# A helical minibinder against a heavy metal transporter

Our target is a heavy metal transporter from Anaerolineaceae, possibly just one domain of it: METKTYSIPNIHCMHCIKRIQEAVLAIEGVDFAEADLVSLSLTVDFEAPASDQIIRQTLEGIGYPATV

We start from this 93-residue minibinder: SKEDEEEIERLKRELPKANIEEQVEIMKAIIRIAKEARASKSLLRELLKLAEELFRKAQAAAEAASGEEKARYEALVRKTRVLIMPIKMLLNQ

Every structure and every verdict on binding here comes from computation, and none from measurement.

The binder sits on the target with two helices. From helix 2, Lys28 and Ile31 rest on the target's Phe32, while Arg32 and Lys35 reach the target's Asp31 and Val30. From helix 4, Met85, Pro86 and Met89 cover a target helix around Leu25, and Arg78 and Val82 lie against a target strand.

Each round makes substitutions in the baseline, our best design so far. Substituted residues always belong to the binder, and the partners they touch belong to the target.

## The charged face of helix 2

We begin with Arg32→Lys/Glu36→Leu/Arg78→Tyr. Arg32 leans on the target's Asp31, Glu36 lies near the like-charged Glu47, and Arg78 forms a salt bridge with Asp36. This variant gives a loss in predicted affinity. No reliable pose emerges, so we cannot tell which substitution is responsible.

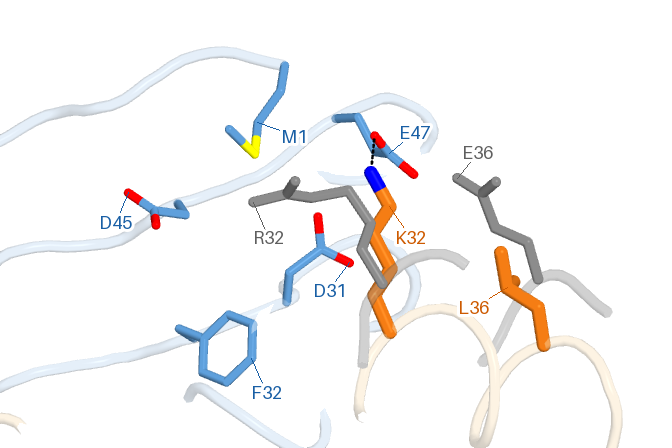
Arg32→Lys and Glu36→Leu near the target's Asp31 and Glu47, with old side chains gray, new ones orange and target residues blue. In every panel, a dashed line is a polar contact in that particular model; the text follows the consensus of the predictions, so the two can differ.

Round two is Lys28→Arg. The lysine lies across the target's Phe32 and pairs with Asp45. After this substitution, the binder is expected to lose a great deal of affinity. Its placement becomes uncertain. The charge is unchanged, so perhaps arginine's broad tip fits poorly where lysine's small one sits.

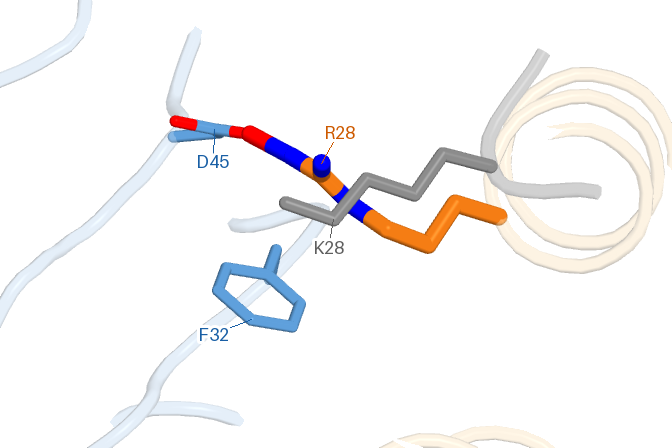
Lys28→Arg beside the target's Phe32 and Asp45.

Next is Glu36→Lys, at the acid that faces the target's Glu47. Note that this improves predicted affinity. The lysine forms a salt bridge with Glu47, probably turning repulsion into attraction. We carry Lys36 into the baseline.

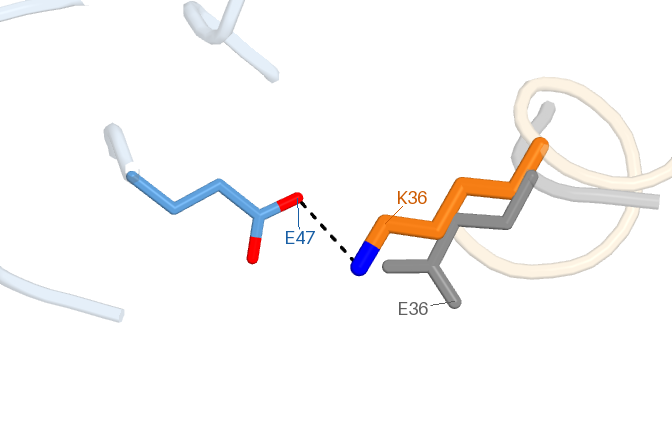
Glu36→Lys opposite the target's Glu47.

## Around the target's Phe32 and Leu25

Round four tries Leu83→Arg on helix 4, where the leucine only grazes the target's Phe32. With arginine in place, the modelled engagement is far worse than the baseline's. There is no dependable pose to inspect, but a long, charged side chain may crowd this spot.

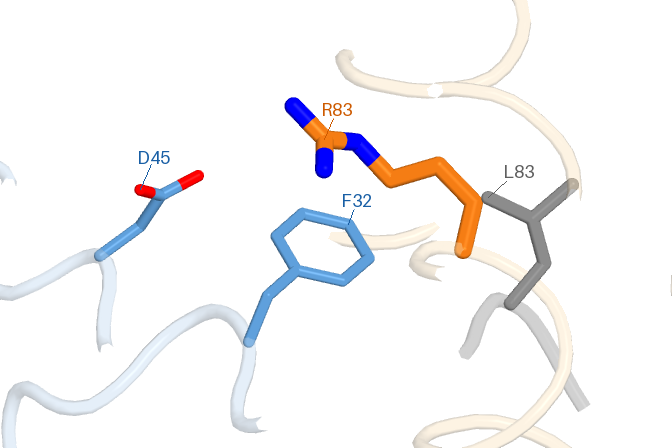
Leu83→Arg near the target's Phe32 and Asp45.

Now consider Lys49→Pro/Met85→Gln/Lys88→Asn. Met85 rests on the target's Gln21, Glu22 and Leu25, while neither lysine makes a lasting contact. The result is a large loss in predicted affinity. The complex is no longer modelled with confidence. Proline could disrupt helix 3, though nothing isolates that effect.

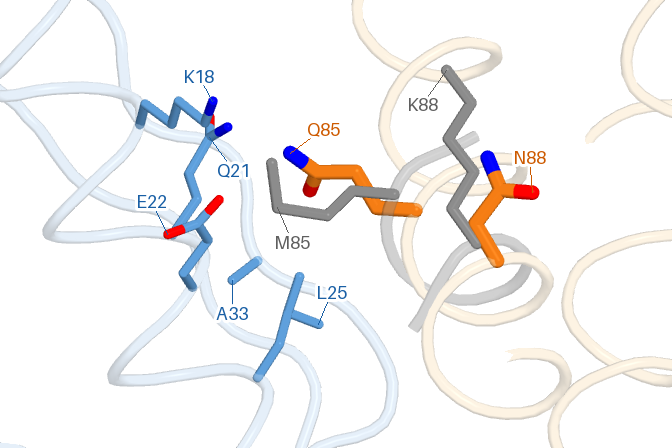
Met85→Gln and Lys88→Asn near the target's Gln21, Glu22 and Leu25.

Round six combines Lys28→Glu/Arg78→Asn/Leu83→Ile. Lys28 holds the target's Phe32 and Asp45; in this baseline Arg78 just brushes Glu34 and Asp36, and Leu83 brushes Phe32. Afterwards, computed affinity falls far below the baseline. The pose is unresolved. An acid facing Asp45 is a plausible culprit, but it does not come alone.

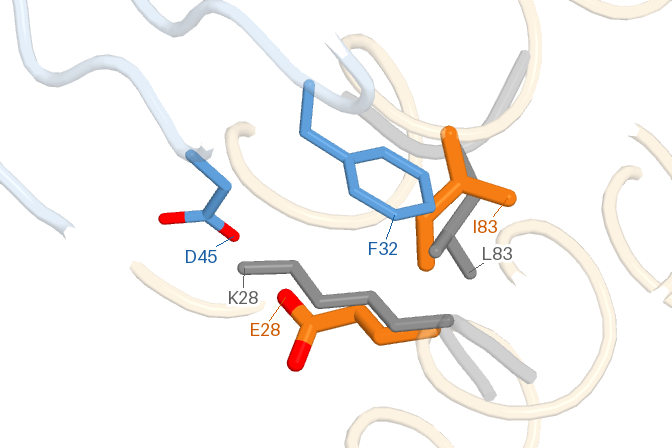
Lys28→Glu and Leu83→Ile, laid onto the earlier design's pose, with the target's Phe32 and Asp45.

Then comes Lys28→Arg/Ile31→Met/Arg32→Lys. Lys28 and Ile31 share the target's Phe32, Lys28 pairs with Asp45, and Arg32 now pairs with Asp31. The combination greatly weakens predicted affinity. We get no trustworthy pose. Arg28 has already fared badly by itself, so we learn little about its companions.

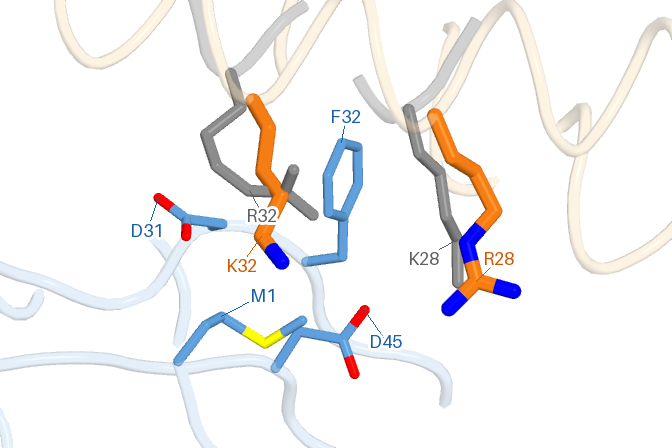
Arg32→Lys and Lys28→Arg, laid onto the earlier design's pose, with the target's Asp31, Phe32 and Asp45.

Round eight is Met85→Glu, replacing the side chain spread over the target's Gln21, Glu22 and Leu25. With glutamate here, the target is predicted to be held less well. Glu85 still touches Leu25 but brings its negative charge close to Glu22, and that repulsion probably contributes.

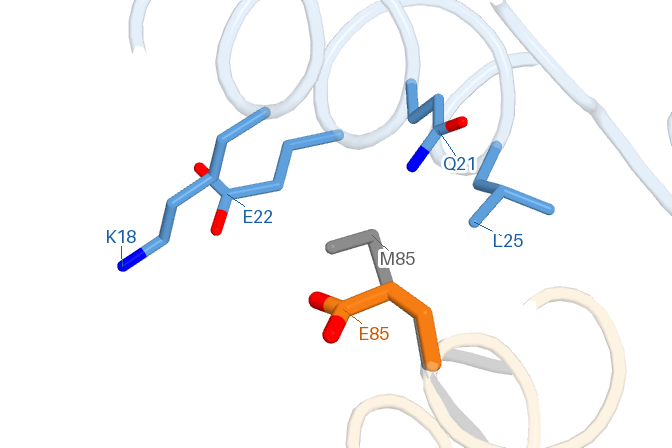
Met85→Glu against the target's Gln21, Glu22 and Leu25.

We return to the light contact with the target's Phe32 through Leu83→Tyr. This variant shows a steep drop in predicted affinity. It finds no convincing pose. Taken with the arginine result, that suggests position 83 has little room for a larger side chain.

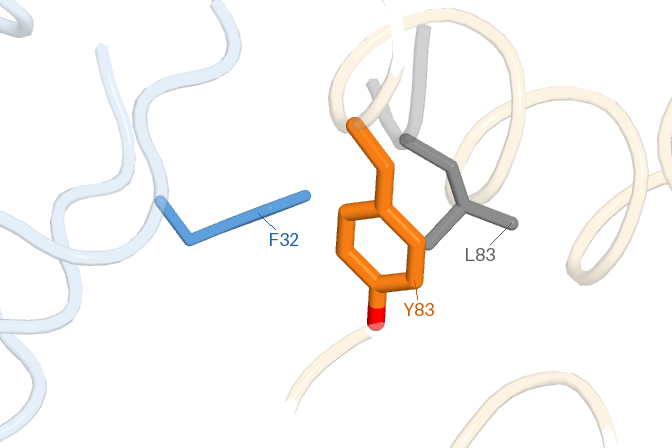
Leu83→Tyr beside the target's Phe32.

## Along the target's strand

Round ten makes Arg78→His, where arginine skims the target's Glu34 and Asp36. After the substitution, we expect lower affinity than the baseline's. Yet histidine packs against Glu34 and hydrogen-bonds to it and to the backbone of Ala35. Those contacts don't explain the loss; giving up a positive charge near acids might.

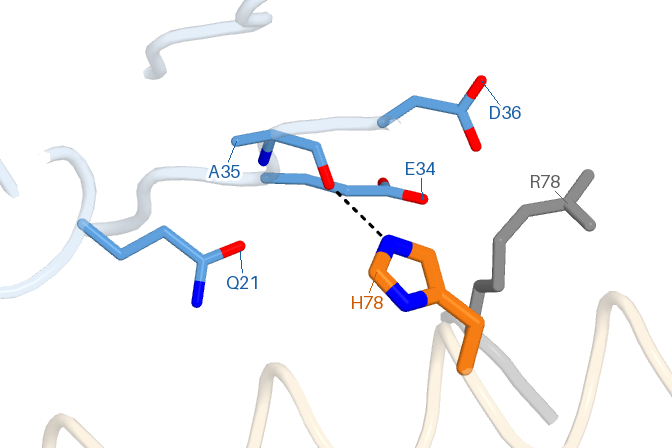
Arg78→His near the target's Glu34, Ala35 and Asp36.

Next, Lys35→Tyr replaces a hydrogen-bond donor to the backbone of the target's Val30. This sharply weakens predicted affinity. The binder's position is left in doubt. Possibly a rigid ring cannot reach that backbone the way a flexible lysine does.

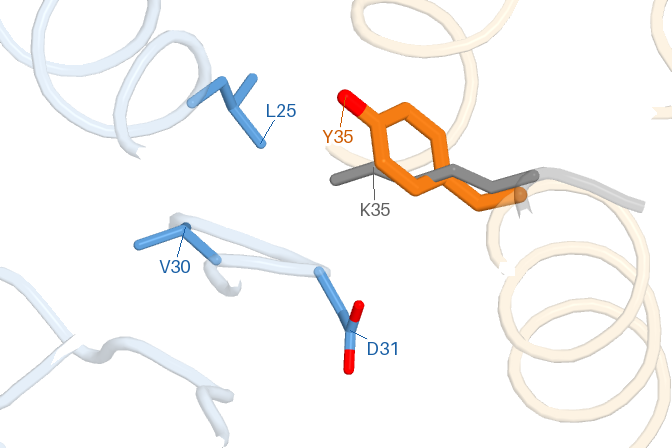
Lys35→Tyr, laid onto the earlier design's pose, with the target's Leu25, Val30 and Asp31.

Round twelve revisits Lys28→Arg, now with Lys36 present; Lys28 still meets the target's Phe32 and Asp45. With arginine there, modelled engagement is worse than the baseline's. The pose is again uncertain, which fits the idea that shape matters here as well as charge.

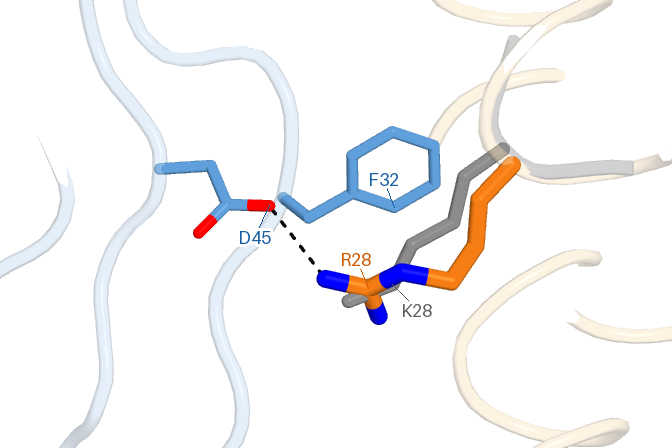
Lys28→Arg with the target's Phe32 and Asp45.

Now take Lys28→Arg/Val82→Thr/Met85→Asn. Besides the Lys28 contacts, this involves Val82 on the target's Phe32 and Glu34, and Met85 on Gln21, Glu22 and Leu25. The variant suffers a large loss in predicted affinity. No firm pose appears. The more polar side chains may pack less well, but Arg28 confounds that reading.

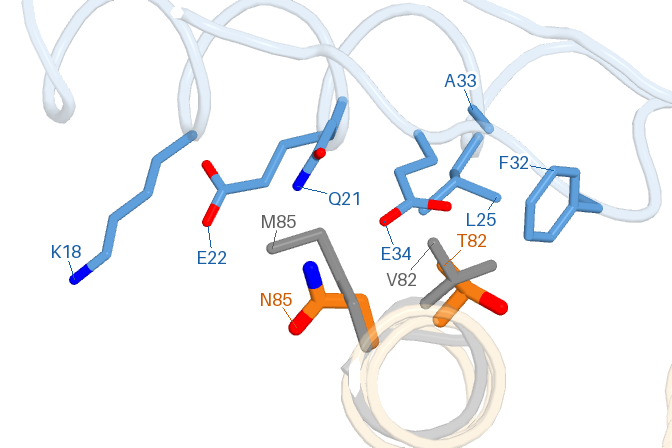
Val82→Thr and Met85→Asn near the target's Gln21, Leu25, Phe32 and Glu34.

Round fourteen is Arg78→Gln, again at the loose contact with the target's Glu34 and Asp36. The binder is then expected to show less affinity than the baseline. Glutamine only just reaches Glu34. As with histidine, the missing positive charge is a likely reason.

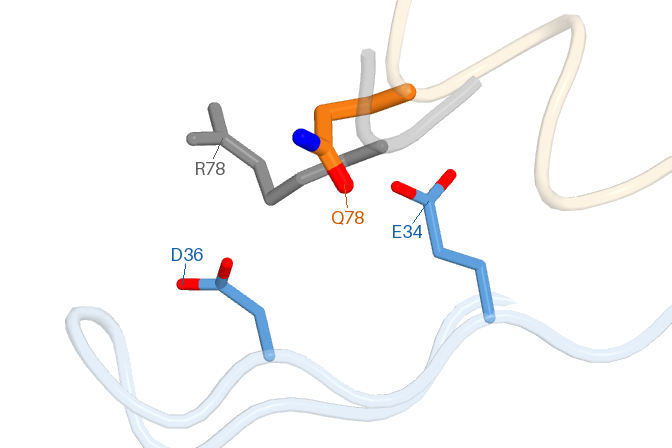
Arg78→Gln facing the target's Glu34 and Asp36.

## Helix 4 across the target's helix and strand

Next is Pro86→Ile. This proline sits within helix 4, against the target's Leu25 and Phe32. The substitution greatly improves predicted affinity.

Ile86 packs against Leu25, and the other changes in contact lie elsewhere. The binder's Arg78 gains a salt bridge with the target's Glu34. Its Lys79 also pairs with Glu34 and settles on Phe32, while its Ile31 leaves Phe32. Proline cannot donate a backbone hydrogen bond, so replacing it probably makes the helix more regular and reseats it along the strand. Ile86 joins the baseline.

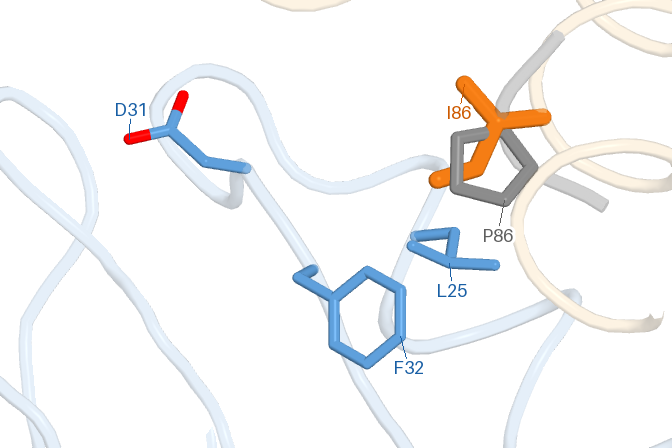
Pro86→Ile near the target's Leu25, Asp31 and Phe32.

Round sixteen tries Arg32→Trp/Arg78→Glu/Leu83→Glu. Here Arg32 bridges to the target's Asp31 and Glu47, Arg78 bridges to Glu34, and Leu83 rests on Phe32. With these in place, the target is engaged less well in the prediction. Trp32 packs and hydrogen-bonds with Asp31, Glu83 stays on Phe32, and Glu78 hardly reaches Met14 and Glu34. Trading salt bridges for extra negative charge probably suits this acidic surface poorly.

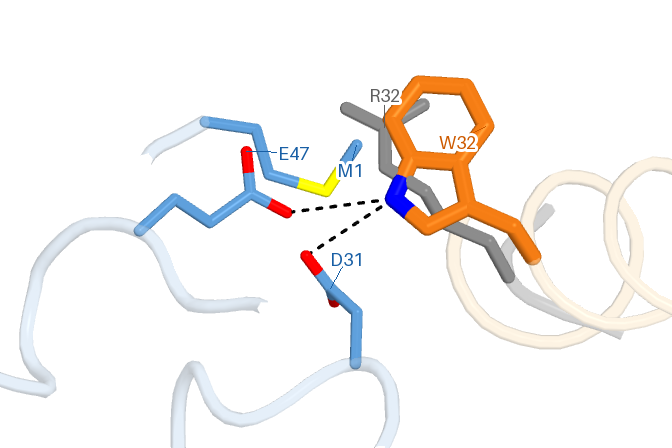
Arg32→Trp beside the target's Asp31 and Glu47.

Then we have Lys36→Gln/Arg78→Tyr/Ile86→Tyr. Lys36 now lightly touches the target's Glu47, Arg78 pairs with Glu34, and Ile86 lies on Leu25. This variant gives a large fall in predicted affinity.

Gln36 has no stable partner. Tyr78 lies on Glu34 and Ala35, hydrogen-bonding to Gln21 and the Ala35 backbone. Tyr86 keeps Leu25 and bonds to the Val30 backbone. The binder's Lys79 comes to rest on Glu34, but its Met85 loses Leu25. Lost charge and added bulk may both contribute.

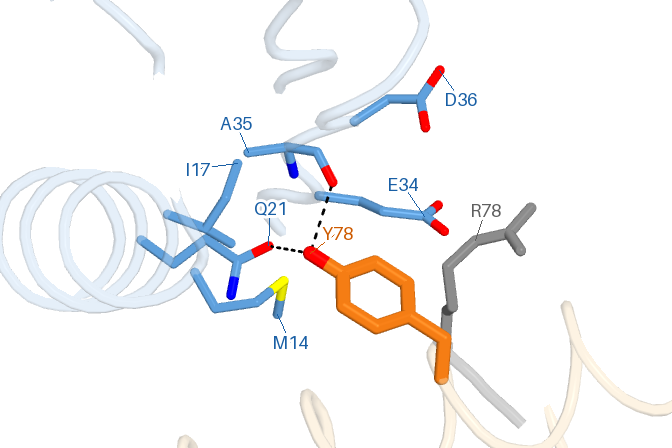
Arg78→Tyr among the target's Gln21, Glu34, Ala35 and Asp36.

Round eighteen brings Pro16→Ala/Leu83→Ser/Met85→Gln. Pro16, in helix 1, has no regular target contact; Leu83 rests on Phe32, and Met85 on Gln21, Glu22 and Leu25. After these substitutions, the binder is expected to gain affinity over the baseline.

Gln85 hydrogen-bonds to Gln21 and keeps Leu25, Ser83 only grazes Phe32, and Ala16 stays clear of the target. The new bond, reduced crowding or a steadier helix 1 could each help. Gln85 also appeared in round five's large loss, so it cannot simply take the credit. We carry all three forward.

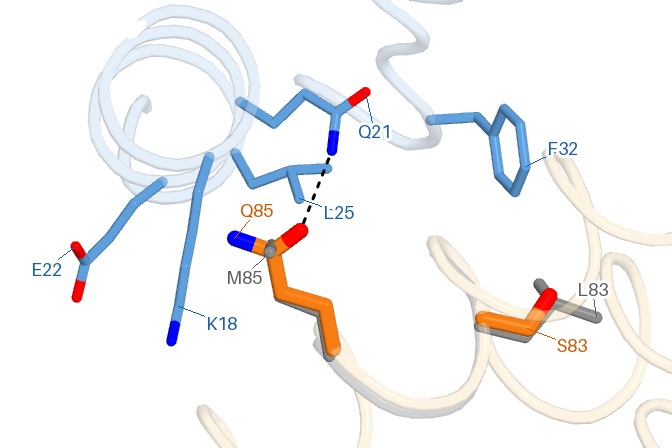
Met85→Gln and Leu83→Ser near the target's Gln21, Leu25 and Phe32.

Round nineteen tests Arg78→Tyr alone, with the arginine now bridging to the target's Glu34 and Asp36. Note that it weakens predicted affinity by a wide margin. Tyrosine again packs against Glu34 and Ala35 and bonds to Gln21 and the Ala35 backbone. Meanwhile the binder's Lys79 loses Phe32, and its Val82 loses Glu34. Neutral contacts apparently cannot replace arginine's charge pairing.

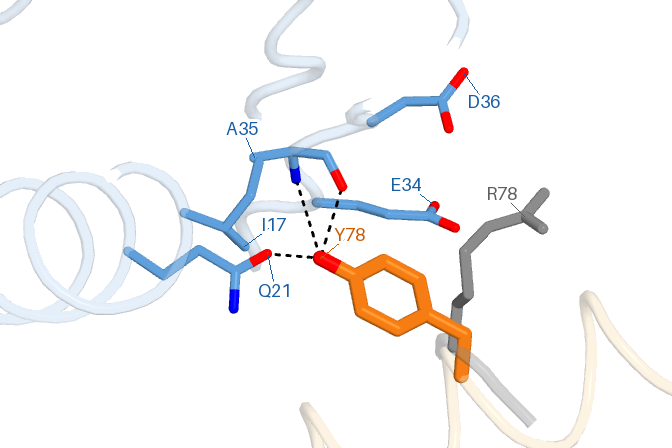
Arg78→Tyr with the target's Gln21, Glu34, Ala35 and Asp36.

## The whole interface

Our best design comes from round eighteen and carries Pro16→Ala/Glu36→Lys/Leu83→Ser/Met85→Gln/Pro86→Ile. Its interface is confidently modelled, and its predicted affinity is far above the starting design's.

Here is its sequence: SKEDEEEIERLKRELAKANIEEQVEIMKAIIRIAKKARASKSLLRELLKLAEELFRKAQAAAEAASGEEKARYEALVRKTRVSIQIIKMLLNQ

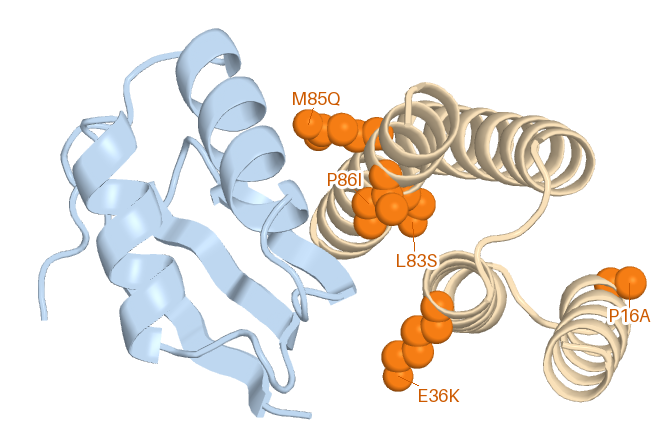
The whole final complex, with the target pale blue, the binder pale orange and side chains that differ from the start as orange spheres.

So what does this target want? The predictions favor a nonpolar center ringed by positive charge. In the center, the binder's Val82, Ile86 and Met89 cover the target's Leu25, Ala26 and Phe32, with isoleucine strongly preferred to proline at 86. Beside them, neutral Gln85 bonds to the target's Gln21, and a small side chain at 83 is tolerated.

Around that center, the binder's Lys28 pairs with the target's Asp45, Lys36 with Glu47, Arg78 with Glu34 and Asp36, and Lys79 with Glu34. Lys28 and Lys79 also lay their nonpolar stems on Phe32. The binder's Arg32 rests on Asp31, and its Lys35 bonds to the Val30 backbone.

The predictions disfavor acids at binder positions 36 and 85, arginine at 28, tyrosine at 35 and bulky side chains at 83. They also favor keeping arginine at 78, even when a neutral replacement offers new hydrogen bonds.